# A minibinder for a PqqD family chaperone

The target is a lasso peptide biosynthesis PqqD family chaperone from Paenibacillaceae.

Target sequence: MSASNLLLTGFVSQCPGNIVSDMDGEKVMLSVQNGKYYNLGETGGRIWDLIGSSTPIAGILSALTAEYEVDHNECKENMLSFLNHLHHHQLITFSNAEGQ

Starting binder sequence: QNPFYIVARGPEEAARFVAHYKNNPDIAKIILRAVGRHFAGEAKSGDSESREEAKEFAKKFYDASLELLKDDPEMQKIVEESRDEIFKLINQ

Backbone model:
């Protein structure tokens, strides 16, 4: 299981069919497909909101670094790790193709 | 605390999630079943300490759901039926 499976040149999008709510500033959801309950937290919830449609991963990084005072490389590594976990749980799709 | 977190934190949070959908019982049923089945799986496949923790969390989840929905007889029945189904699985 590796954060390096996803590339900044790629695109991600939410998988449909999840039940999602904001609860006390944190995004929580149930994946109907795999039957598991998730708390994505505040920052993970922000990422989730950014990928409602096919979104370049580099664009997510740009949005996060514009919104938060964080080290660029640390933010990139944490974001990619998070996206890789979402992909592993089949909560998002990934594509290498521009314009998908 | 890792800001990129993916697991449920506690039974009361999950119960609030169920209650959030009190006006959509079909969705509430889906949440109840999925959360309950998650803990039933842990109650049957973990080590001894983890199994007891999972049973306790499931009990707290259903108790909190019933409390949050105490003024809604239809939802009370839905939660009770889910609880009974899940604990039958846990105790088999």

All structures and effects on binding described here are computed, and none has been tested experimentally.

## The binder's N-terminal loop and first helix

The binder mutation modeled first is p.Phe4Met, and it appears to leave binding about unchanged, so the starting design remains the running best. The original loop phenylalanine lies against the target's helical residues Thr43, Ile47, Asn78 and Phe82. Methionine is also hydrophobic, but the variant cannot be placed reliably enough to tell whether it fills that site.

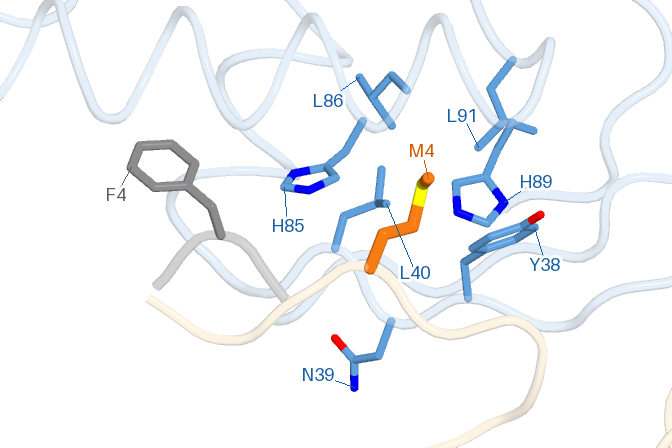
Binder p.Phe4Met, overlaid on the earlier pose, with the old side chain gray, the new one orange and target residues, including Leu40, His85 and Leu86, blue. Here and below, any dashes link polar atoms that lie close in one sampled model; the description keeps to bonds found in a majority of the models.

In this model, p.Ile6Tyr/p.Glu13Ile/p.Phe17Ile leaves the binder worse at binding, and it is set aside. Binder Ile6 originally meets target Tyr38 and His85, binder Glu13 hydrogen-bonds to target Asn39, and binder Phe17 spreads across the target's strands. Isoleucine may cover less of that surface than phenylalanine, but the new geometry is uncertain and the mutations cannot be separated.

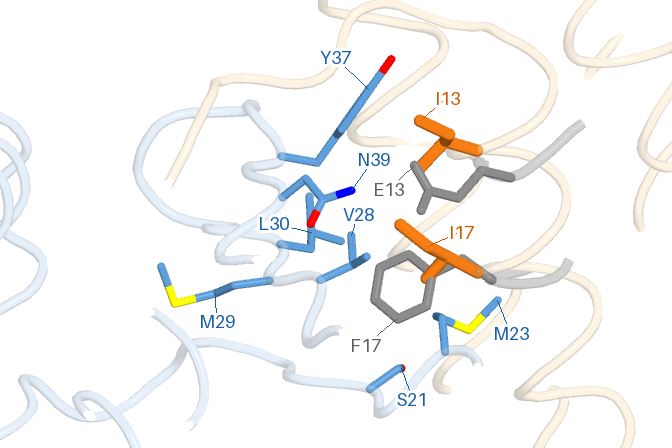
Binder p.Phe17Ile and p.Glu13Ile with target Met23, Val28, Leu30, Tyr37 and Asn39.

The p.Phe4Leu/p.Arg9Asn/p.Phe17Tyr variant is predicted to bind less strongly than the running best. Asparagine cannot keep the salt bridge from binder Arg9 to target Glu26, and tyrosine adds a hydroxyl to a ring that faced target Met23, Val28 and Leu30. Either could be costly, though no dependable pose confirms it.

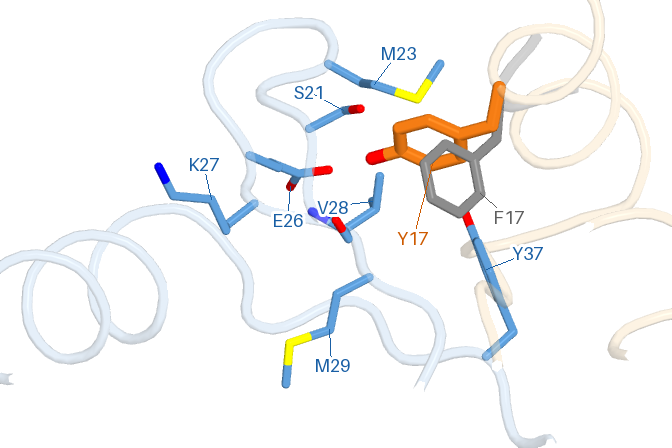
Binder p.Phe17Tyr, overlaid on the earlier pose, with target Ser21, Met23, Val28 and Tyr37.

## The surface around target Ile19

Modeling p.Tyr21Ile/p.Ile31Val suggests impaired binding, and neither mutation is kept. Both original helix residues touch target Ile19, and binder Tyr21 also hydrogen-bonds to target Ser21 and the backbone of target Val20. The replacements are smaller and offer no hydroxyl, a plausible cost, although the variant's placement is unresolved.

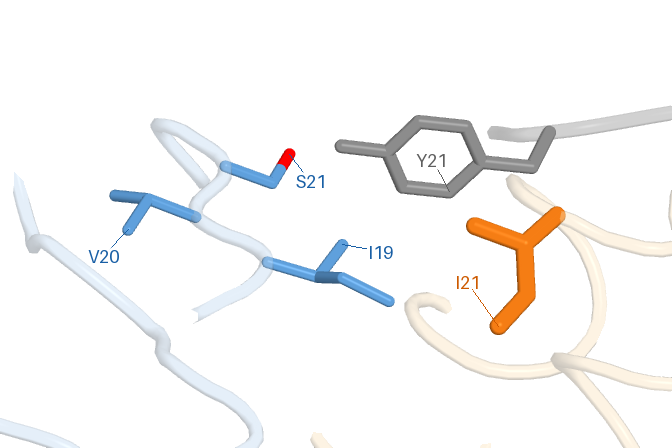
Binder p.Tyr21Ile with target Ile19, Val20 and Ser21.

With p.Arg9Ser/p.Arg16Ile/p.Ile27Met, the modeled binder is about as good as the running best, which stays. The original side chains contact target Glu26, Met23 and Ile19, respectively, and the new contacts are uncertain. Serine cannot form a salt bridge, so the link to Glu26 seems dispensable unless the other mutations compensate.

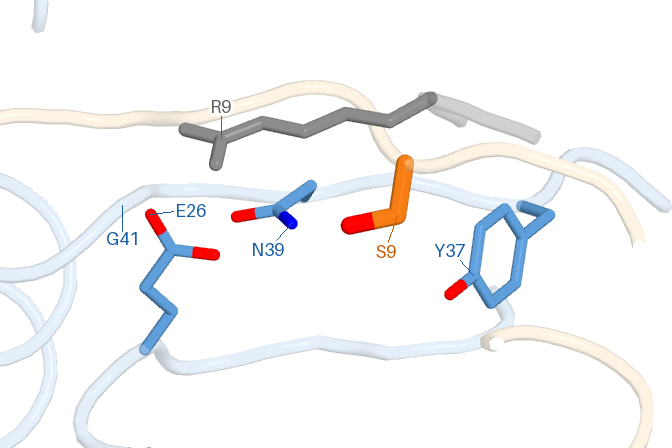
Binder p.Arg9Ser, overlaid on the earlier pose, with target Glu26, Tyr37 and Asn39.

The p.Tyr5Lys/p.Ile27Tyr/p.Ile30Trp variant is expected to bind less strongly and is dropped. Binder Tyr5 only grazes target Asn39 to Gly41, while Ile27 and Ile30, in the binder's second helix, both rest on target Ile19. Large aromatic replacements might crowd that patch, but there is no trustworthy pose to show it.

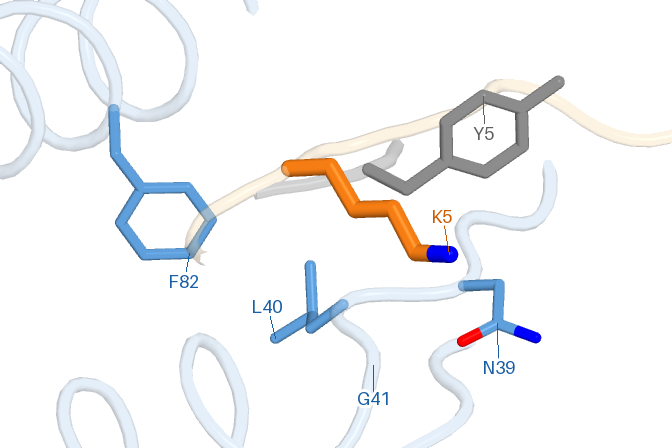
Binder p.Tyr5Lys with target Asn39, Leu40, Gly41 and Phe82.

## The loop between the target's helices and strands

The mutation modeled here is p.Phe4Leu alone, and it appears to leave binding essentially unaffected. Leucine gives up target Thr43, Ile47 and Asn78, keeps Phe82, and reaches target Leu40, His85 and Leu86. One hydrophobic site may substitute for the other. The running best retains phenylalanine.

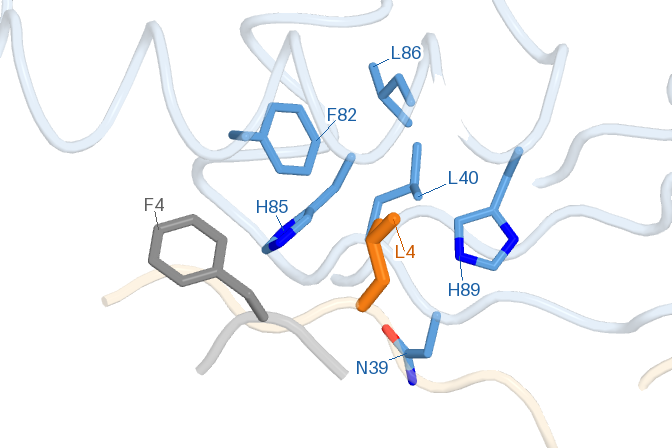
Binder p.Phe4Leu, with the old binder overlaid on the new pose, beside target Leu40, Phe82, His85 and Leu86.

In this model, p.Val7Ser/p.Val35Ile/p.Phe39Arg makes the binder far better at binding, and it becomes the running best. None of the replaced residues had much target contact. Binder Ser7 now forms a backbone-to-backbone hydrogen bond with target Asn39, binder Ile35 meets target Leu30, and binder Arg39 brushes target Gly35.

Nearby, the binder's Pro3 backbone bonds to target Thr43 and its Phe4 reaches target Leu64, although its Glu13 loses the bond to Asn39. The loop may be better seated, but no single mutation can take the credit, and the new Ser7 bond does not use the serine hydroxyl.

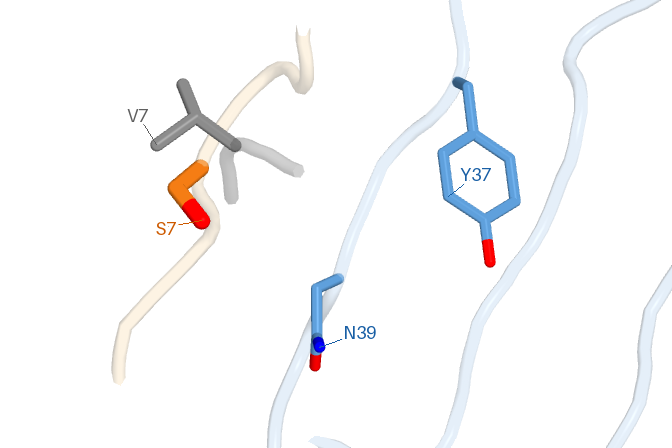
Binder p.Val7Ser with target Tyr37 and Asn39.

The p.Phe4Trp/p.Ile6Thr variant is predicted to bind less strongly than this new running best. Tryptophan gains target Cys75 but loses Phe82. Threonine abandons the isoleucine's contacts with target Tyr38, Leu40, His85 and Leu86, and bonds to the target's Asn39 backbone in place of binder Ser7. This suggests a slipped loop whose new bonds do not repay the lost packing.

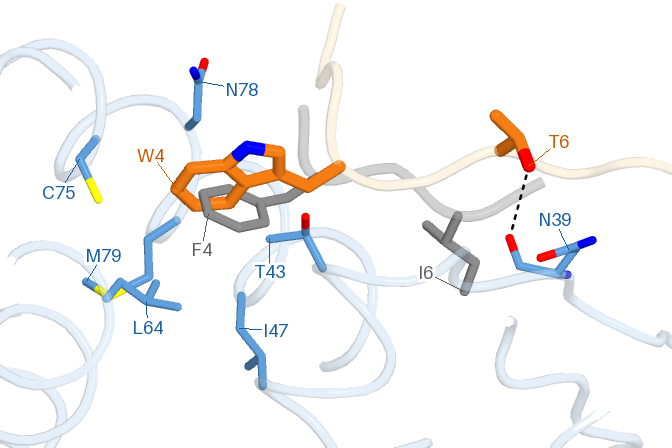
Binder p.Phe4Trp/p.Ile6Thr with target Asn39, Ile47, Leu64, Cys75 and Met79.

## Target Tyr37 and its neighbors

Modeling p.Ile30Leu/p.Ile35Thr suggests enhanced binding, and both mutations enter the running best. Binder Leu30 keeps the contact with target Ile19, while binder Thr35 leaves target Leu30 to lie against target Tyr37 and hydrogen-bond to it. The binder's Arg9 and Phe17 also gain target Tyr38 and Met29, respectively. The benefit could come from either mutation.

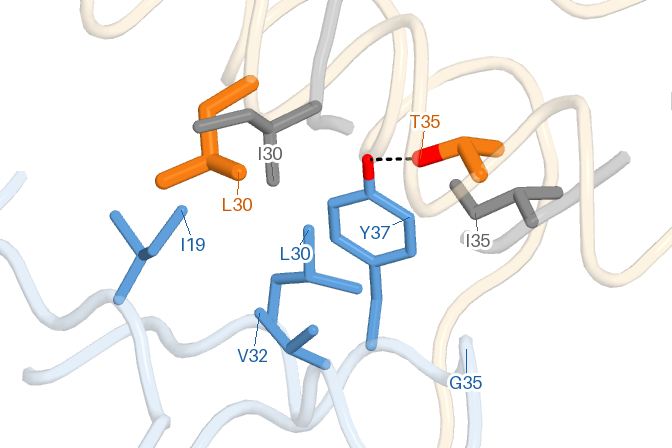
Binder p.Ile30Leu/p.Ile35Thr with target Ile19, Leu30, Val32 and Tyr37.

With p.His20Tyr/p.Ile31Met/p.Phe61Trp, the modeled binder is far worse than the running best. Binder Tyr20 touches target Ser21 and Met23 but lacks the histidine's hydrogen bond to Ser21. Binder Met31 adds contact with target Tyr37, which position 61, in the binder's third helix, still only skims. The missing bond may matter, but the contacts do not explain so large a loss.

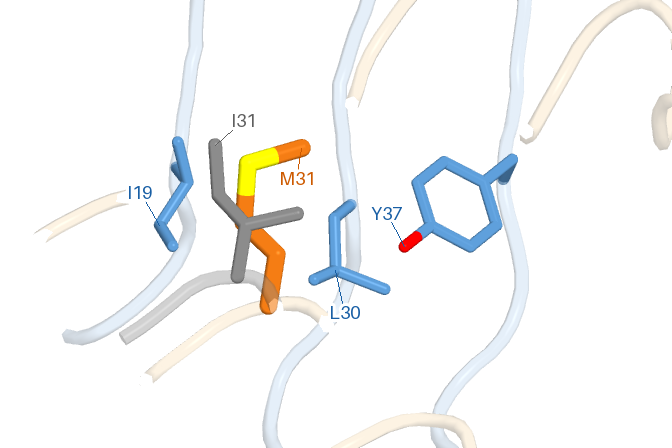
Binder p.Ile31Met with target Ile19, Leu30 and Tyr37.

The p.Tyr5Leu/p.Arg9Lys/p.Ala14Lys variant is expected to bind far less strongly and is discarded. The pose shifts, taking binder residue 5 from target Leu40 and Gly41 to His85 and His89. Backbone hydrogen bonds from binder residues 3 and 9 to target Thr43 and Tyr37 disappear. A long lysine replacing alanine against Tyr37 could displace the binder, though the other mutations may contribute.

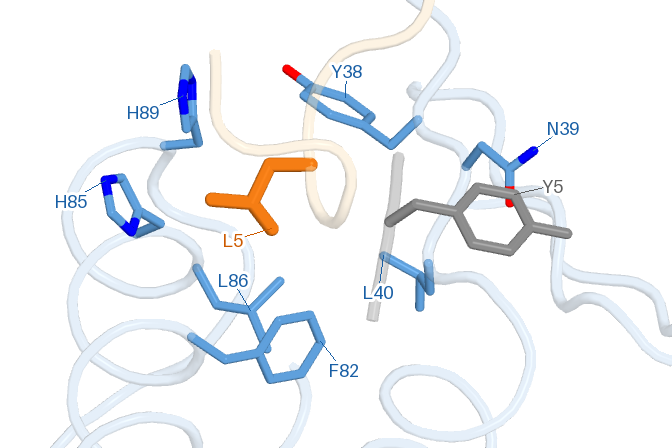
Binder p.Tyr5Leu, with the old binder overlaid on the new pose, beside target Leu40, His85 and His89.

## The loop's contacts from target Tyr37 to Thr43

What is modeled in this case is p.Tyr5His, and it appears to leave binding about unchanged. The binder's tyrosine rests on target Leu40 and Gly41, whereas histidine makes only glancing contact. That packing therefore seems to contribute little. The running best keeps tyrosine.

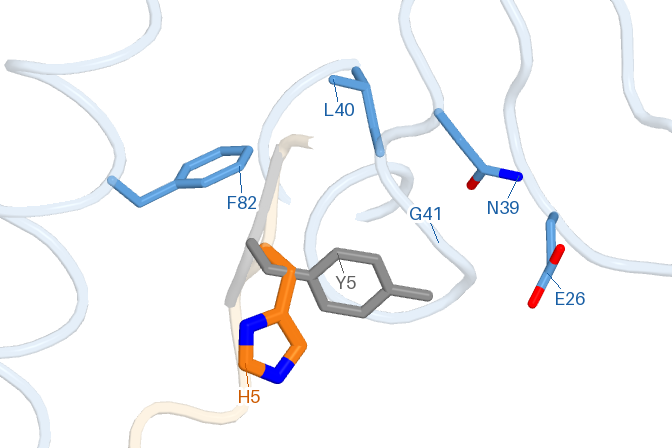
Binder p.Tyr5His with target Asn39, Leu40, Gly41 and Phe82.

In this model, p.Pro3Ser/p.Arg9Tyr leaves the binder worse at binding, and it is not kept. Binder Ser3 loses the backbone bond to target Thr43 and the contact with target Asn78. Binder Tyr9 reaches target Val28 but no longer pairs with the target's Tyr37 backbone. Both ends of the loop seem loosened, perhaps partly because serine lacks proline's rigidity.

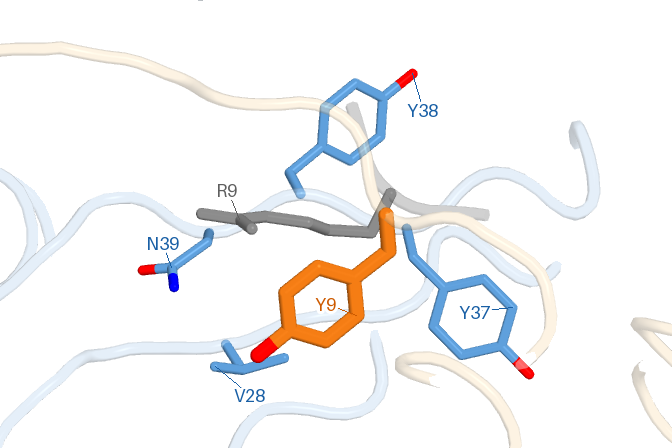
Binder p.Arg9Tyr with target Val28, Tyr37, Tyr38 and Asn39.

The p.Phe4Leu/p.Phe17Tyr/p.His20Lys variant is predicted to bind far less strongly than the running best. It alters the binder's phenylalanines on the target's helices and strands, along with the histidine bonded to target Ser21, and yields no reliable pose. Leucine alone was tolerated in the starting design, but that may not hold here, so the loss cannot be apportioned.

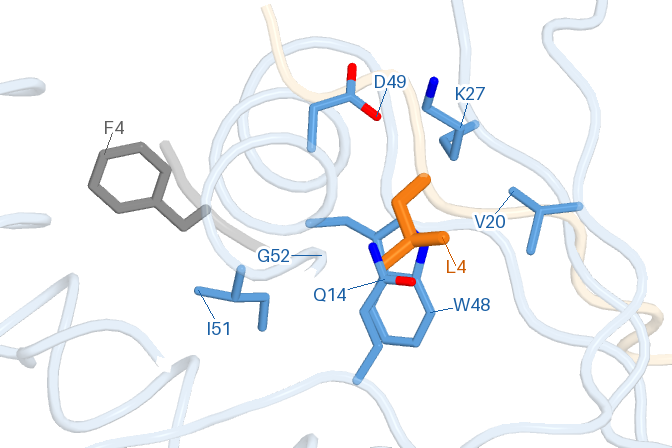
Binder p.Phe4Leu, overlaid on the earlier pose, with target Val20, Lys27, Trp48 and Ile51.

## The second helix and the target's Val32 to Gly35 turn

Modeling p.His38Thr suggests impaired binding, so histidine stays. Binder His38 hydrogen-bonds to the backbone of target Val32 and Gln33 and lies against target Asn34 and Gly35. Threonine retains only the Gly35 contact, probably because it is too short to reach those backbone groups.

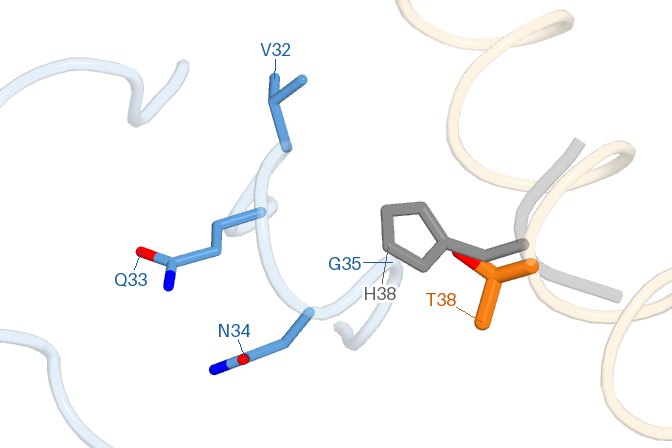
Binder p.His38Thr with target Val32, Gln33, Asn34 and Gly35.

With p.Pro3Leu/p.Phe17Leu/p.Arg39Gln, the modeled binder is far worse than the running best. Binder Leu3 preserves the backbone bond to target Thr43, but binder Leu17 keeps only target Tyr37 from the phenylalanine's broad footprint. Binder Gln39 loses the bond that arginine makes to the target's Gly35 backbone in the running best, and binder His38 releases target Val32. Poorer strand coverage and a looser turn are both plausible causes.

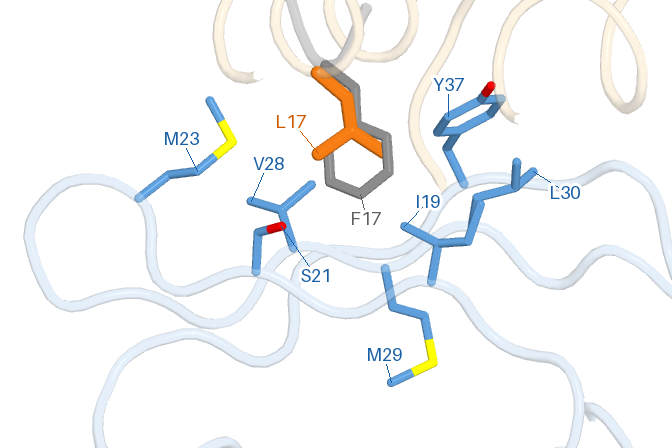
Binder p.Phe17Leu with target Ile19, Met23, Val28, Leu30 and Tyr37.

The p.Thr35Val variant is expected to bind more strongly and becomes the running best. Restoring the starting valine removes the hydrogen bond to target Tyr37 and leaves only light contact with target Leu30 and Gly35. Meanwhile, binder Arg39 gains a bond to the target's Asn34 backbone, and binder Ala8 and Glu13 meet target Tyr38 and Tyr37, respectively, as some other packing lapses. The threonine's bond may not have repaid the cost of taking its hydroxyl out of water.

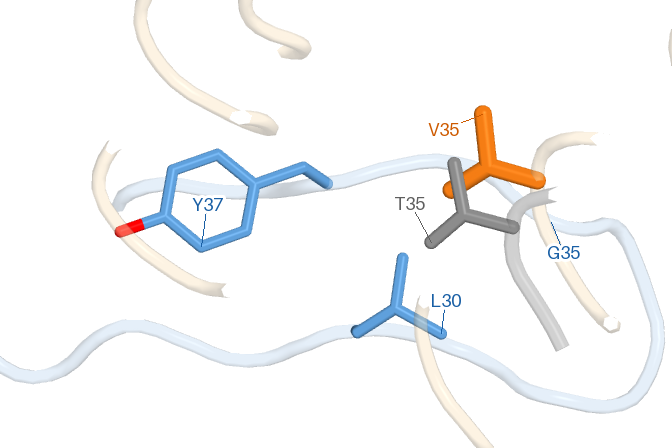
Binder p.Thr35Val with target Leu30, Gly35 and Tyr37.

## The whole interface

The overall best design carries p.Val7Ser/p.Ile30Leu/p.Phe39Arg relative to the start, and its predicted binding is far better, with a confidently modeled interface.

Its sequence: QNPFYISARGPEEAARFVAHYKNNPDIAKLILRAVGRHRAGEAKSGDSESREEAKEFAKKFYDASLELLKDDPEMQKIVEESRDEIFKLINQ

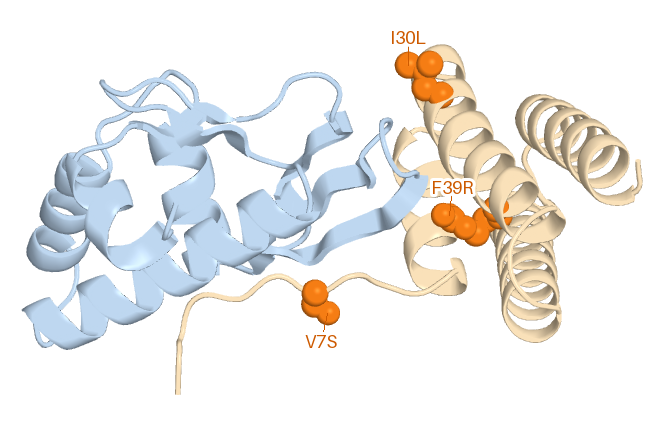
The whole complex, with the target pale blue, the binder pale orange and the side chains that differ from the start as orange spheres.

The predictions favor a binder loop held by its backbone, with Pro3 bonded to target Thr43, and Ser7 and Arg9 paired with target Asn39 and Tyr37. They also favor hydrophobic side chains along it: binder Phe4 among the target's helices, and binder Ile6 against target Tyr38, Leu40 and His85. Binder position 5 accepts histidine, and position 4 accepts leucine or methionine, at least in the starting design.

Over the target's strands, the favored binder residues are a broad, nonpolar Phe17, a small Ala14, a His20 that bonds to target Ser21, and Tyr21 and Ile27 against target Ile19. Every variant replacing Phe17 fares worse, although all these positions change only in combination. At the target's turn, the predictions favor polar side chains long enough to reach its backbone, as binder His38 and Arg39 do, with valine preferred over threonine at binder position 35.

The models argue against shortening binder His38, reducing coverage of the strands and, more tentatively, adding bulk near target Ile19 or Tyr37. They also discourage accepting a new contact at the expense of the loop's backbone pairing.